# Minibinder substitutions against NADH-quinone oxidoreductase subunit E

The target was NADH-quinone oxidoreductase subunit E from Eubacteriales.

Target sequence: MSEQERQTEEILSYYSTQKDRAEQSVIVQMLQELKEVNAVLTEELKSRAAQATGVSLSFIDLLIRTYPSLKKSACAHEITVCSGERCGRKKGAELIAQIRKELQIGKNNISCDGKYYLKVQNCLKQCRTSPNFMIDKKIYKNVRPEDIHSIFSQYGKK

Starting binder sequence: GPSPEEREREAERIRERDKFLAKANKFFKEQEELPENEEDLKFNKKLEKELSDLVDEYVEALEEEDEDAAEDTEERFEEVVKAHKKRMAA

Folding the sequences together gives this model.
Amino acid sequence: MSEQERQTEEILSYYSTQKDRAEQSVIVQMLQELKEVNAVLTEELKSRAAQATGVSLSFIDLLIRTYPSLKKSACAHEITVCSGERCGRKKGAELIAQIRKELQIGKNNISCDGKYYLKVQNCLKQCRTSPNFMIDKKIYKNVRPEDIHSIFSQYGKK
Amino acid sequence: GPSPEEREREAERIRERDKFLAKANKFFKEQEELPENEEDLKFNKKLEKELSDLVDEYVEALEEEDEDAAEDTEERFEEVVKAHKKRMAA
């Protein structure tokens, strides 16, 4: 069990035993803590949060959309990798694997330092130069797995 | 920074927002019975989306300090809830 999942379970367990667990301010506090650990409140996390507090999933979704602290992405950067058939699916998969290794990206698609969120997309409209990926809005074209370390070493100096 | 009056207006908007969220929570809890078929599931998701969109409209109206829009949105929310309760009672 990862450290992130251990912390997540500790948060959910703690709040599930509180007498005021279904109180709106308490739920918001729990969601903020979950977001700090996980950076993204996934559908699976939202479902576990609803179960822990006894409120509906629909209410959890509503709180997340309404509270500014819950709407805001915790990751500083977003990585988008093309995985579509036209973009060389096998080469895209190799690129994804190397990015995951380089940044130690877990099952939640977040790097171990919490700074990067990995998003896989069918098409970046740059198939001629595949495999491609973006960091935020900067496109890296014709990327080989061996280029990954150099790219993130330079980017991470910011 | 914000004046005391601006801080009080923001606090009142937050209190009004939280009251409306509590109204939505009450309704969603009353509808916790899981649908047994795909049609009821789709209907419940559409209803939840409609009410959630009305909450979004209410919050936006509060932020714009548009009391008439906020009141209109609240009335529309209550009408949707009332119509649904009539359907369930039939």
């Amino acid at each position: 069990m990862s450290e992130q999942e251990r912390q997540t379970e500790e948060i959910l367990s703690y709040y599930s035993t509180q007498k005021d667990r279904a109180e709106q301010s308490v739920i918001v506090q729990m969601l903020q803590e979950l977001k700090e650990v996980n950076a993204v409140l996934t559908e699976e996390l939202k479902s576990r949060a609803a179960q822990a507090t006894g409120v509906s999933l629909s209410f959890i979704d509503l709180l997340i959309r309404t509270y500014p602290s819950l709407k805001k992405s915790a990751c500083a950067h977003e990585i988008t990798v093309c995985s579509g058939e036209r973009c060389g699916r096998k080469k895209g998969a190799e690129l994804i694997a190397q990015i995951r290794k380089e940044l130690q990206i877990g099952k939640n698609n977040i790097s171990c330092d919490g700074k990067y969120y990995l998003k896989v997309q069918n098409c970046l409209k740059q198939c001629r130069t595949s495999p491609n990926f973006m960091i935020d809005k900067k496109i890296y074209k014709n990327v080989r797995p061996e280029d990954i370390h150099s790219i993130f070493s330079q980017y991470g100096k910011k | 920074g914000p004046s005391p009056e601006e801080r009080e207006r923001e606090a009142e908007r937050i209190r009004e927002r939280d009251k409306f969220l509590a109204k939505a929570n009450k309704f969603f809890k009353e509808q916790e019975e899981l649908p047994e078929n795909e049609e009821d599931l789709k209907f419940n998701k559409k209803l939840e989306k409609e009410l959630s969109d009305l909450v979004d409209e209410y919050v936006e109206a509060l932020e714009e300090e548009d009391e008439d829009a906020a009141e209109d949105t609240e009335e529309r929310f209550e009408e949707v809830v009332k119509a649904h309760k009539k359907r369930m009672a039939a």

All structures and outcomes here were computed, not measured, and real binding may differ.

## Helix 1 and the adjoining loop

The first trial made the substitution N25H in helix 1 of the binder, where the asparagine packed against target F59. The prediction was a far worse binder. The model could not place the variant reliably, leaving no new contacts to examine. The larger imidazole ring may have been a poor fit beside F59.

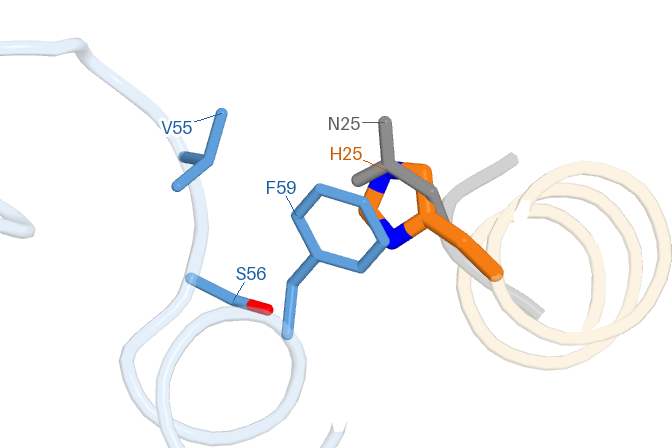
Binder substitution N25H with target V55, S56 and F59, showing the old side chain in gray, the new one in orange and target residues in blue. In every panel, a dashed line is a polar contact in that particular model; the description keeps to bonds found in a majority of the models.

A22L, also made on the starting design, replaced a helix 1 alanine that only grazed target Q24. Following this substitution, the binder was predicted to bind much more weakly. No dependable pose emerged. A position that makes little contact can still be short of space, and leucine may have crowded the target where a methyl group fitted.

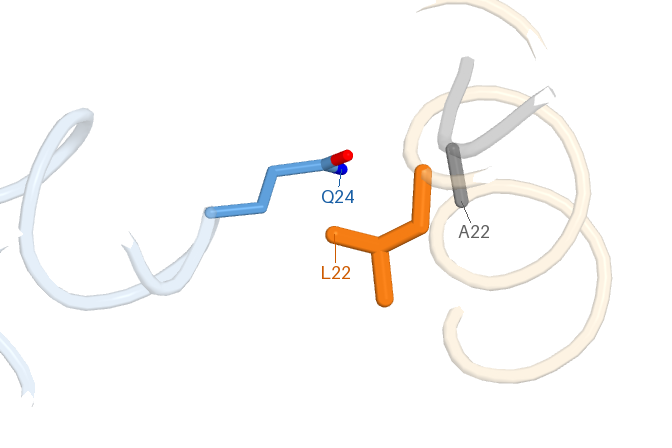
Binder substitution A22L beside target Q24.

E32S shortened a helix 1 glutamate that brushed target G54, V55 and S56. With serine introduced, binding was expected to stay about the same. S32 made no lasting contact, while binder F28 and S52 gained packing against target L62. The glutamate probably contributed little, or the new packing offset its loss. The starting design remained the current lead.

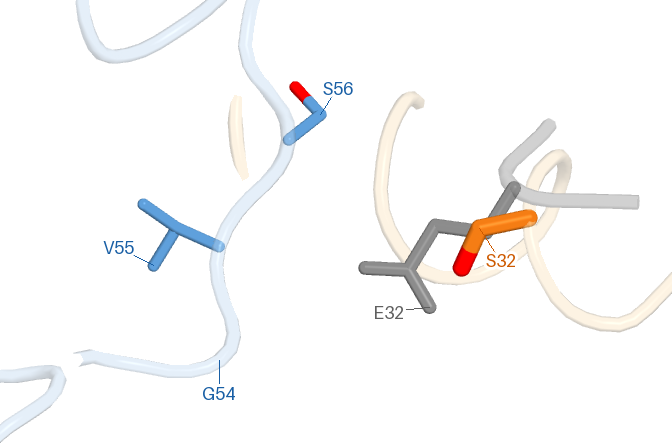
Binder substitution E32S near target G54, V55 and S56.

F20L changed a helix 1 phenylalanine that had no consistent contact with the target. Following the substitution, the modelled complex was more stable, and the variant became the current lead. L20 did not engage the target either, and binder R17 lost its packing against target T66. The contacts did not explain the gain, though leucine favors helices and may have suited the binder's own fold.

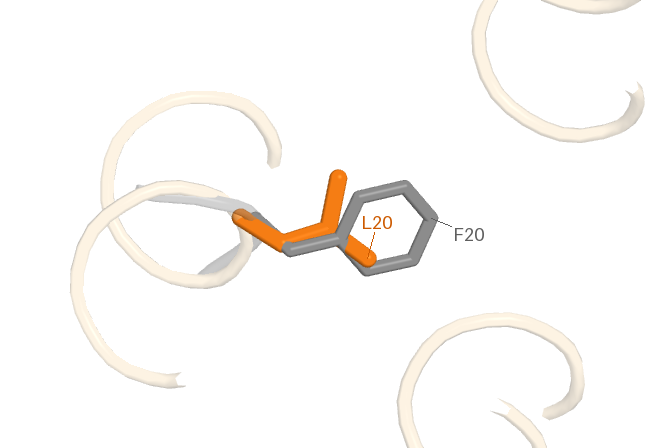
Binder substitution F20L, with no target residue close enough to be drawn.

P35A was then made on the F20L design, at a proline in the loop between helices 1 and 2 that had no regular contact with the target. The result was a better predicted binder, which took over as the current lead. A35 also stayed clear of the target, but binder D53 in helix 2 gained a salt bridge to target R65. Releasing proline's backbone constraint may have let helix 2 settle closer to that arginine.

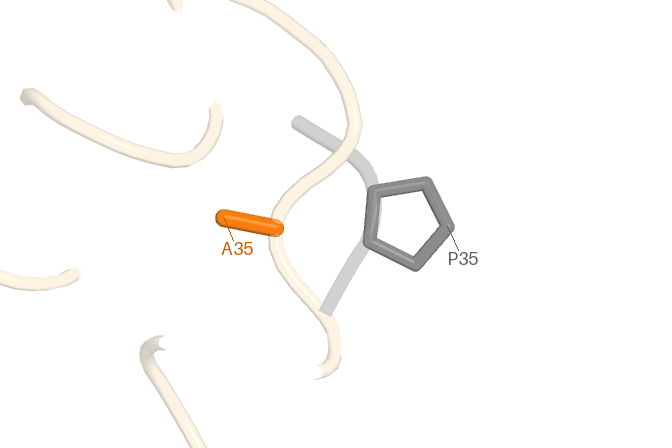
Binder substitution P35A, with no target residue near enough to appear.

## Both helices along the target surface from F59 to Y67

R17T was tried on the current lead, now carrying F20L and P35A, in which this helix 1 arginine lay against target Y67. The variant was predicted to bind more weakly and was not kept. T17 only skimmed target T66. Arginine's long side chain can stretch along an aromatic ring, and the short, branched threonine probably lacked that reach.

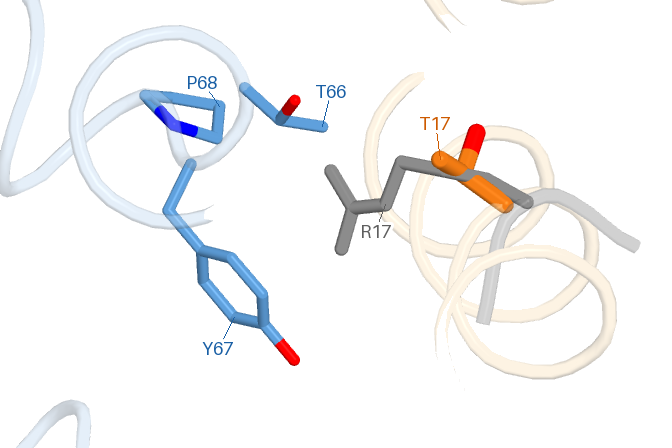
Binder substitution R17T near target T66, Y67 and P68.

V55Y enlarged a valine in binder helix 2 that rested on target L62. With tyrosine there, computed binding stayed about the same, and the current lead was retained. Y55 still packed on L62 and added a hydrogen bond to target T66, while binder L21 gained contact with target L63 and binder R17 shifted from target Y67 to T66. However, binder D18 lost its hydrogen bond to Y67, and the salt bridge from binder D53 to target R65 disappeared. The gains and losses apparently cancelled.

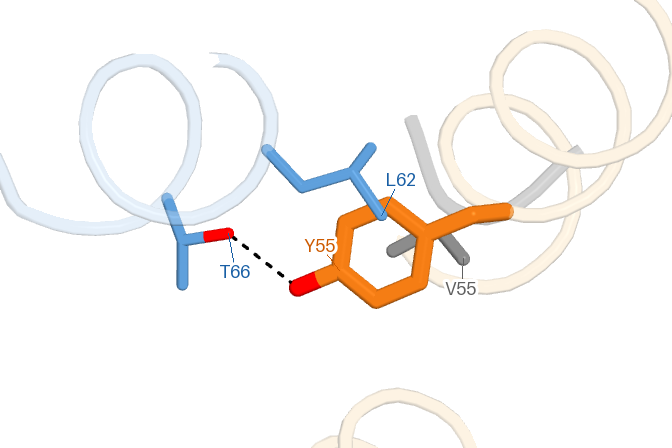
Binder substitution V55Y with target L62 and T66.

N25S put a smaller polar residue in place of the helix 1 asparagine that contacted target F59. Following this substitution, the complex was predicted to be far less stable. The model found no trustworthy arrangement of the chains. Since both a larger and a smaller residue had fared badly, the site seemed to depend on asparagine's particular size and shape.

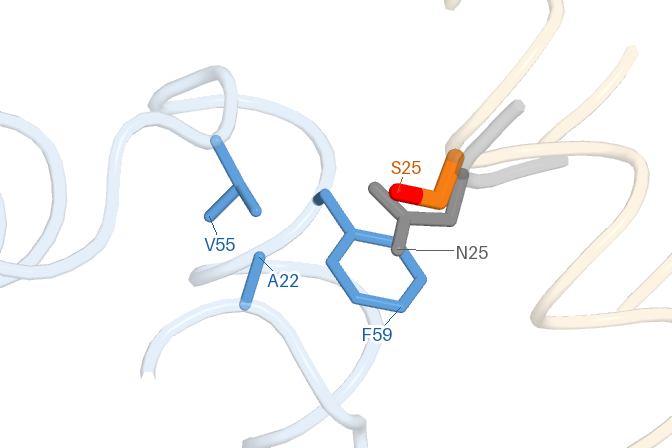
Binder substitution N25S near target A22, V55 and F59.

L21Q replaced a helix 1 leucine nestled against target Q24, F59 and L62. The model indicated a worse binder, which was set aside. The binder adopted a different pose, with Q21 lying against target T66 and Y67. A polar amide is a poor partner for phenylalanine and leucine side chains, so the substitution probably removed a hydrophobic anchor that had held the original orientation.

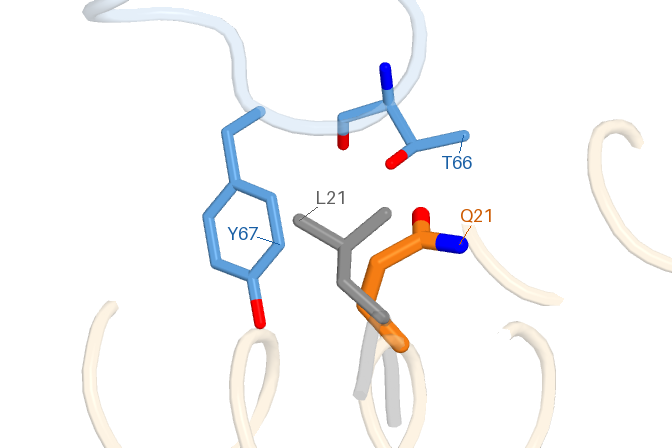
Binder substitution L21Q with target T66 and Y67, the old binder laid onto the new pose.

S52I changed a helix 2 serine that was only lightly in contact with target L62 and R65. The variant was expected to bind more weakly and was not carried forward. I52 packed against target S58, L62 and R65, and binder D56 and V59 gained packing on target R65 and T66, respectively. In helix 1, though, D18 lost its hydrogen bond to target Y67 and L21 came away from target F59. The added bulk may have improved the fit of helix 2 at the expense of more valuable helix 1 contacts.

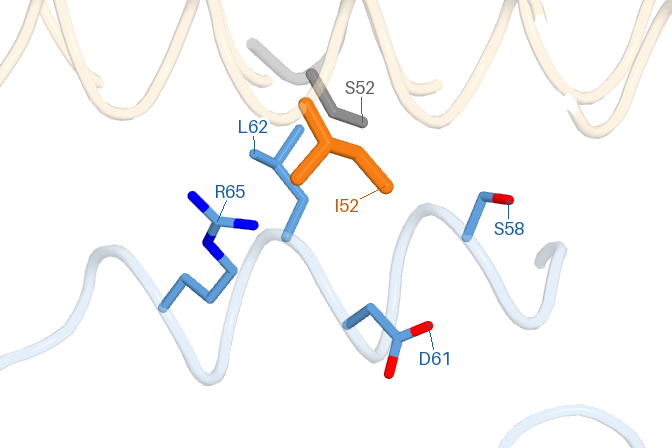
Binder substitution S52I with target S58, D61, L62 and R65.

## Helix 1 opposite target F59 and Y67

F28L exchanged the binder phenylalanine that packed against target S58 and F59 for leucine. With this change, predicted binding weakened sharply. The variant could not be positioned with any certainty. Leucine is hydrophobic too, so the loss suggested a need for the broad, flat aromatic ring against this part of the target.

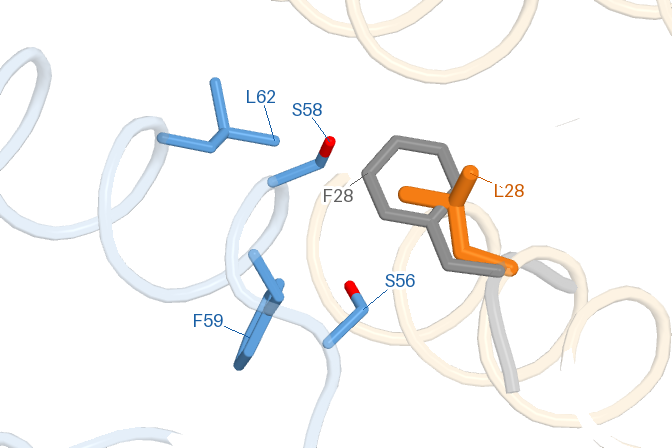
Binder substitution F28L with target S56, S58, F59 and L62, the variant laid onto the earlier design's pose.

R17P returned to the binder arginine resting on target Y67. Following the substitution, the modelled complex was much less stable. Like threonine, proline made only glancing contact with target T66. Both probably fell short of Y67, and proline, which cannot donate a backbone hydrogen bond, may also have distorted helix 1, which would account for its larger penalty.

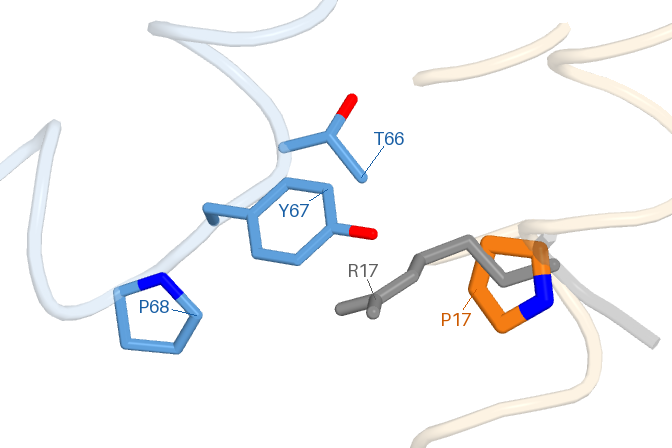
Binder substitution R17P near target T66, Y67 and P68.

N25Y placed an aromatic side chain where the binder's asparagine met target F59. It gave a far worse predicted binder, with no well-defined pose. Two aromatic rings can pack favorably, but only given room and a suitable angle, which this site probably did not offer.

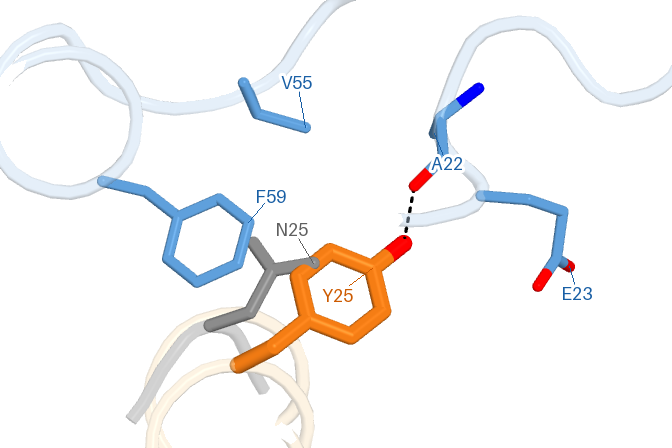
Binder substitution N25Y near target A22, E23, V55 and F59.

N25H was tried again, now with F20L and P35A present and the asparagine still against target F59. This variant was predicted to bind far more weakly than the current lead. This time a pose was obtained, in which H25 hydrogen-bonded to the backbone of target A22 and packed on target V55 and F59. Binder L21 lost F59 and picked up target L63, and binder D53 lost its salt bridge to target R65. The ring appeared to make its own contacts by disturbing others. Together with the serine and tyrosine results, this suggested that position 25 needed a close fit that only asparagine had supplied.

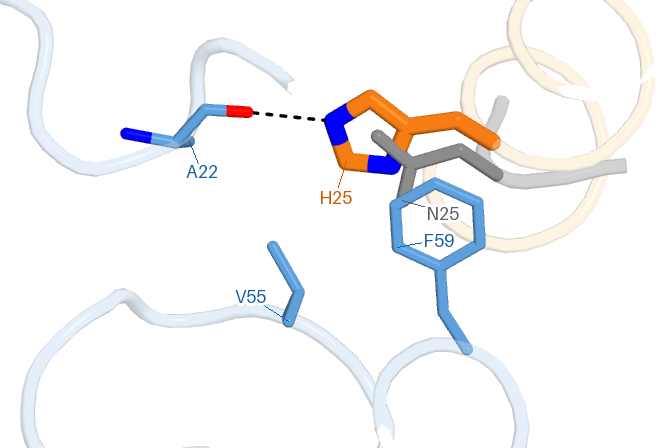
Binder substitution N25H with target A22, V55 and F59.

## Helix 2

D56E lengthened a binder aspartate that formed a salt bridge with target R65. With glutamate introduced, predicted binding improved, and the variant became the current lead. E56 kept the salt bridge and also packed against R65. Elsewhere, binder R17 gained a hydrogen bond to target Y67, and binder V59 packed on target T66. The extra methylene probably let the charges pair while both helices sat more comfortably on the target.

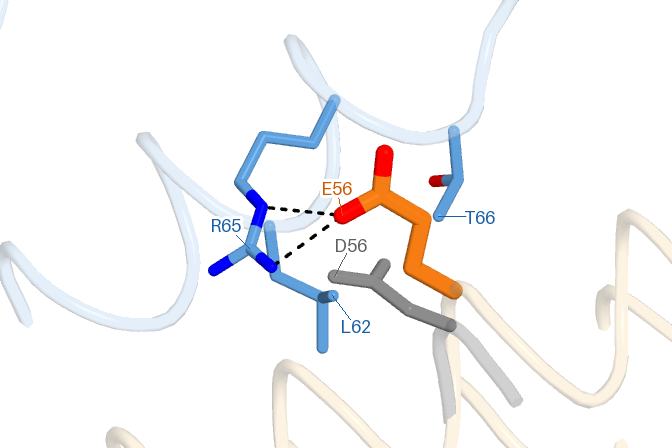
Binder substitution D56E with target L62, R65 and T66.

L47F, made on the D56E lead, changed a helix 2 leucine that had no sustained contact with the target. The complex was computed to be about equally stable, so the substitution was not adopted. F47 did not engage the target either, and binder E32 lost its packing against target S56. The position seemed to tolerate a larger hydrophobic residue, and the lost contact was probably minor.

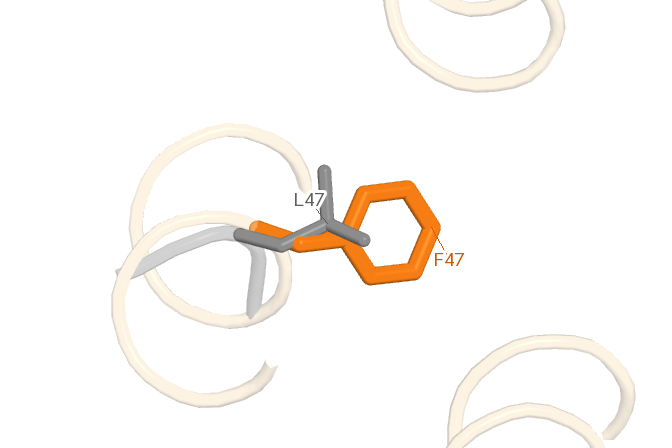
Binder substitution L47F, with no target residue within drawing range.

## The interface as a whole

The best design carried F20L, P35A and D56E. It was predicted to bind far better than the starting design, and its interface was modelled with confidence.

Final binder sequence: GPSPEEREREAERIRERDKLLAKANKFFKEQEELAENEEDLKFNKKLEKELSDLVEEYVEALEEEDEDAAEDTEERFEEVVKAHKKRMAA

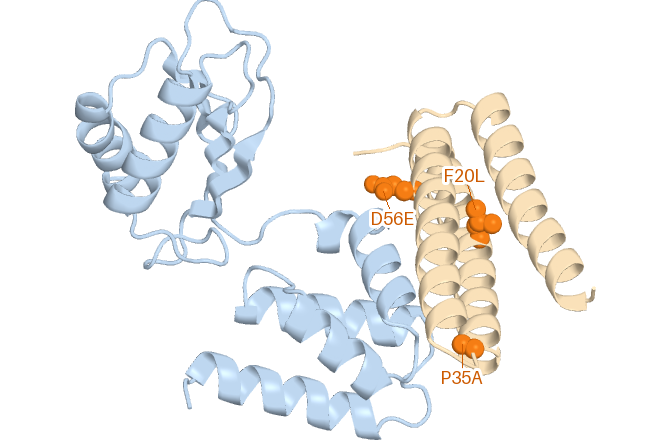
The whole final complex, with the target in pale blue, the binder in pale orange and the side chains that differ from the start as orange spheres.

The predictions favored a closely fitted patch on helix 1 around target F59, with hydrophobic leucine at binder position 21, asparagine at 25 and aromatic phenylalanine at 28. Nearby, they favored a small residue at binder position 22 and a long arginine at 17 to reach target Y67. Binder D18 hydrogen-bonded to target Q24 and Y67, and binder E48 to target S58, although neither was tested by substitution.

On helix 2, the predictions favored acidic side chains facing target R65, with glutamate preferred to aspartate at binder position 56 and D53 alongside it. Binder V55 covered target L62, a role tyrosine filled about as well, and binder V59 met target T66. Away from the target, leucine at binder position 20 and alanine at 35 were favored, probably for indirect reasons.

The changes to avoid, by these predictions, were threonine or proline at binder position 17, a polar residue such as glutamine at 21, added bulk at 22 or 52, histidine, serine or tyrosine at 25, and loss of the ring at 28. New contacts brought no predicted benefit when they came at the cost of the existing hold on target F59, R65 or Y67.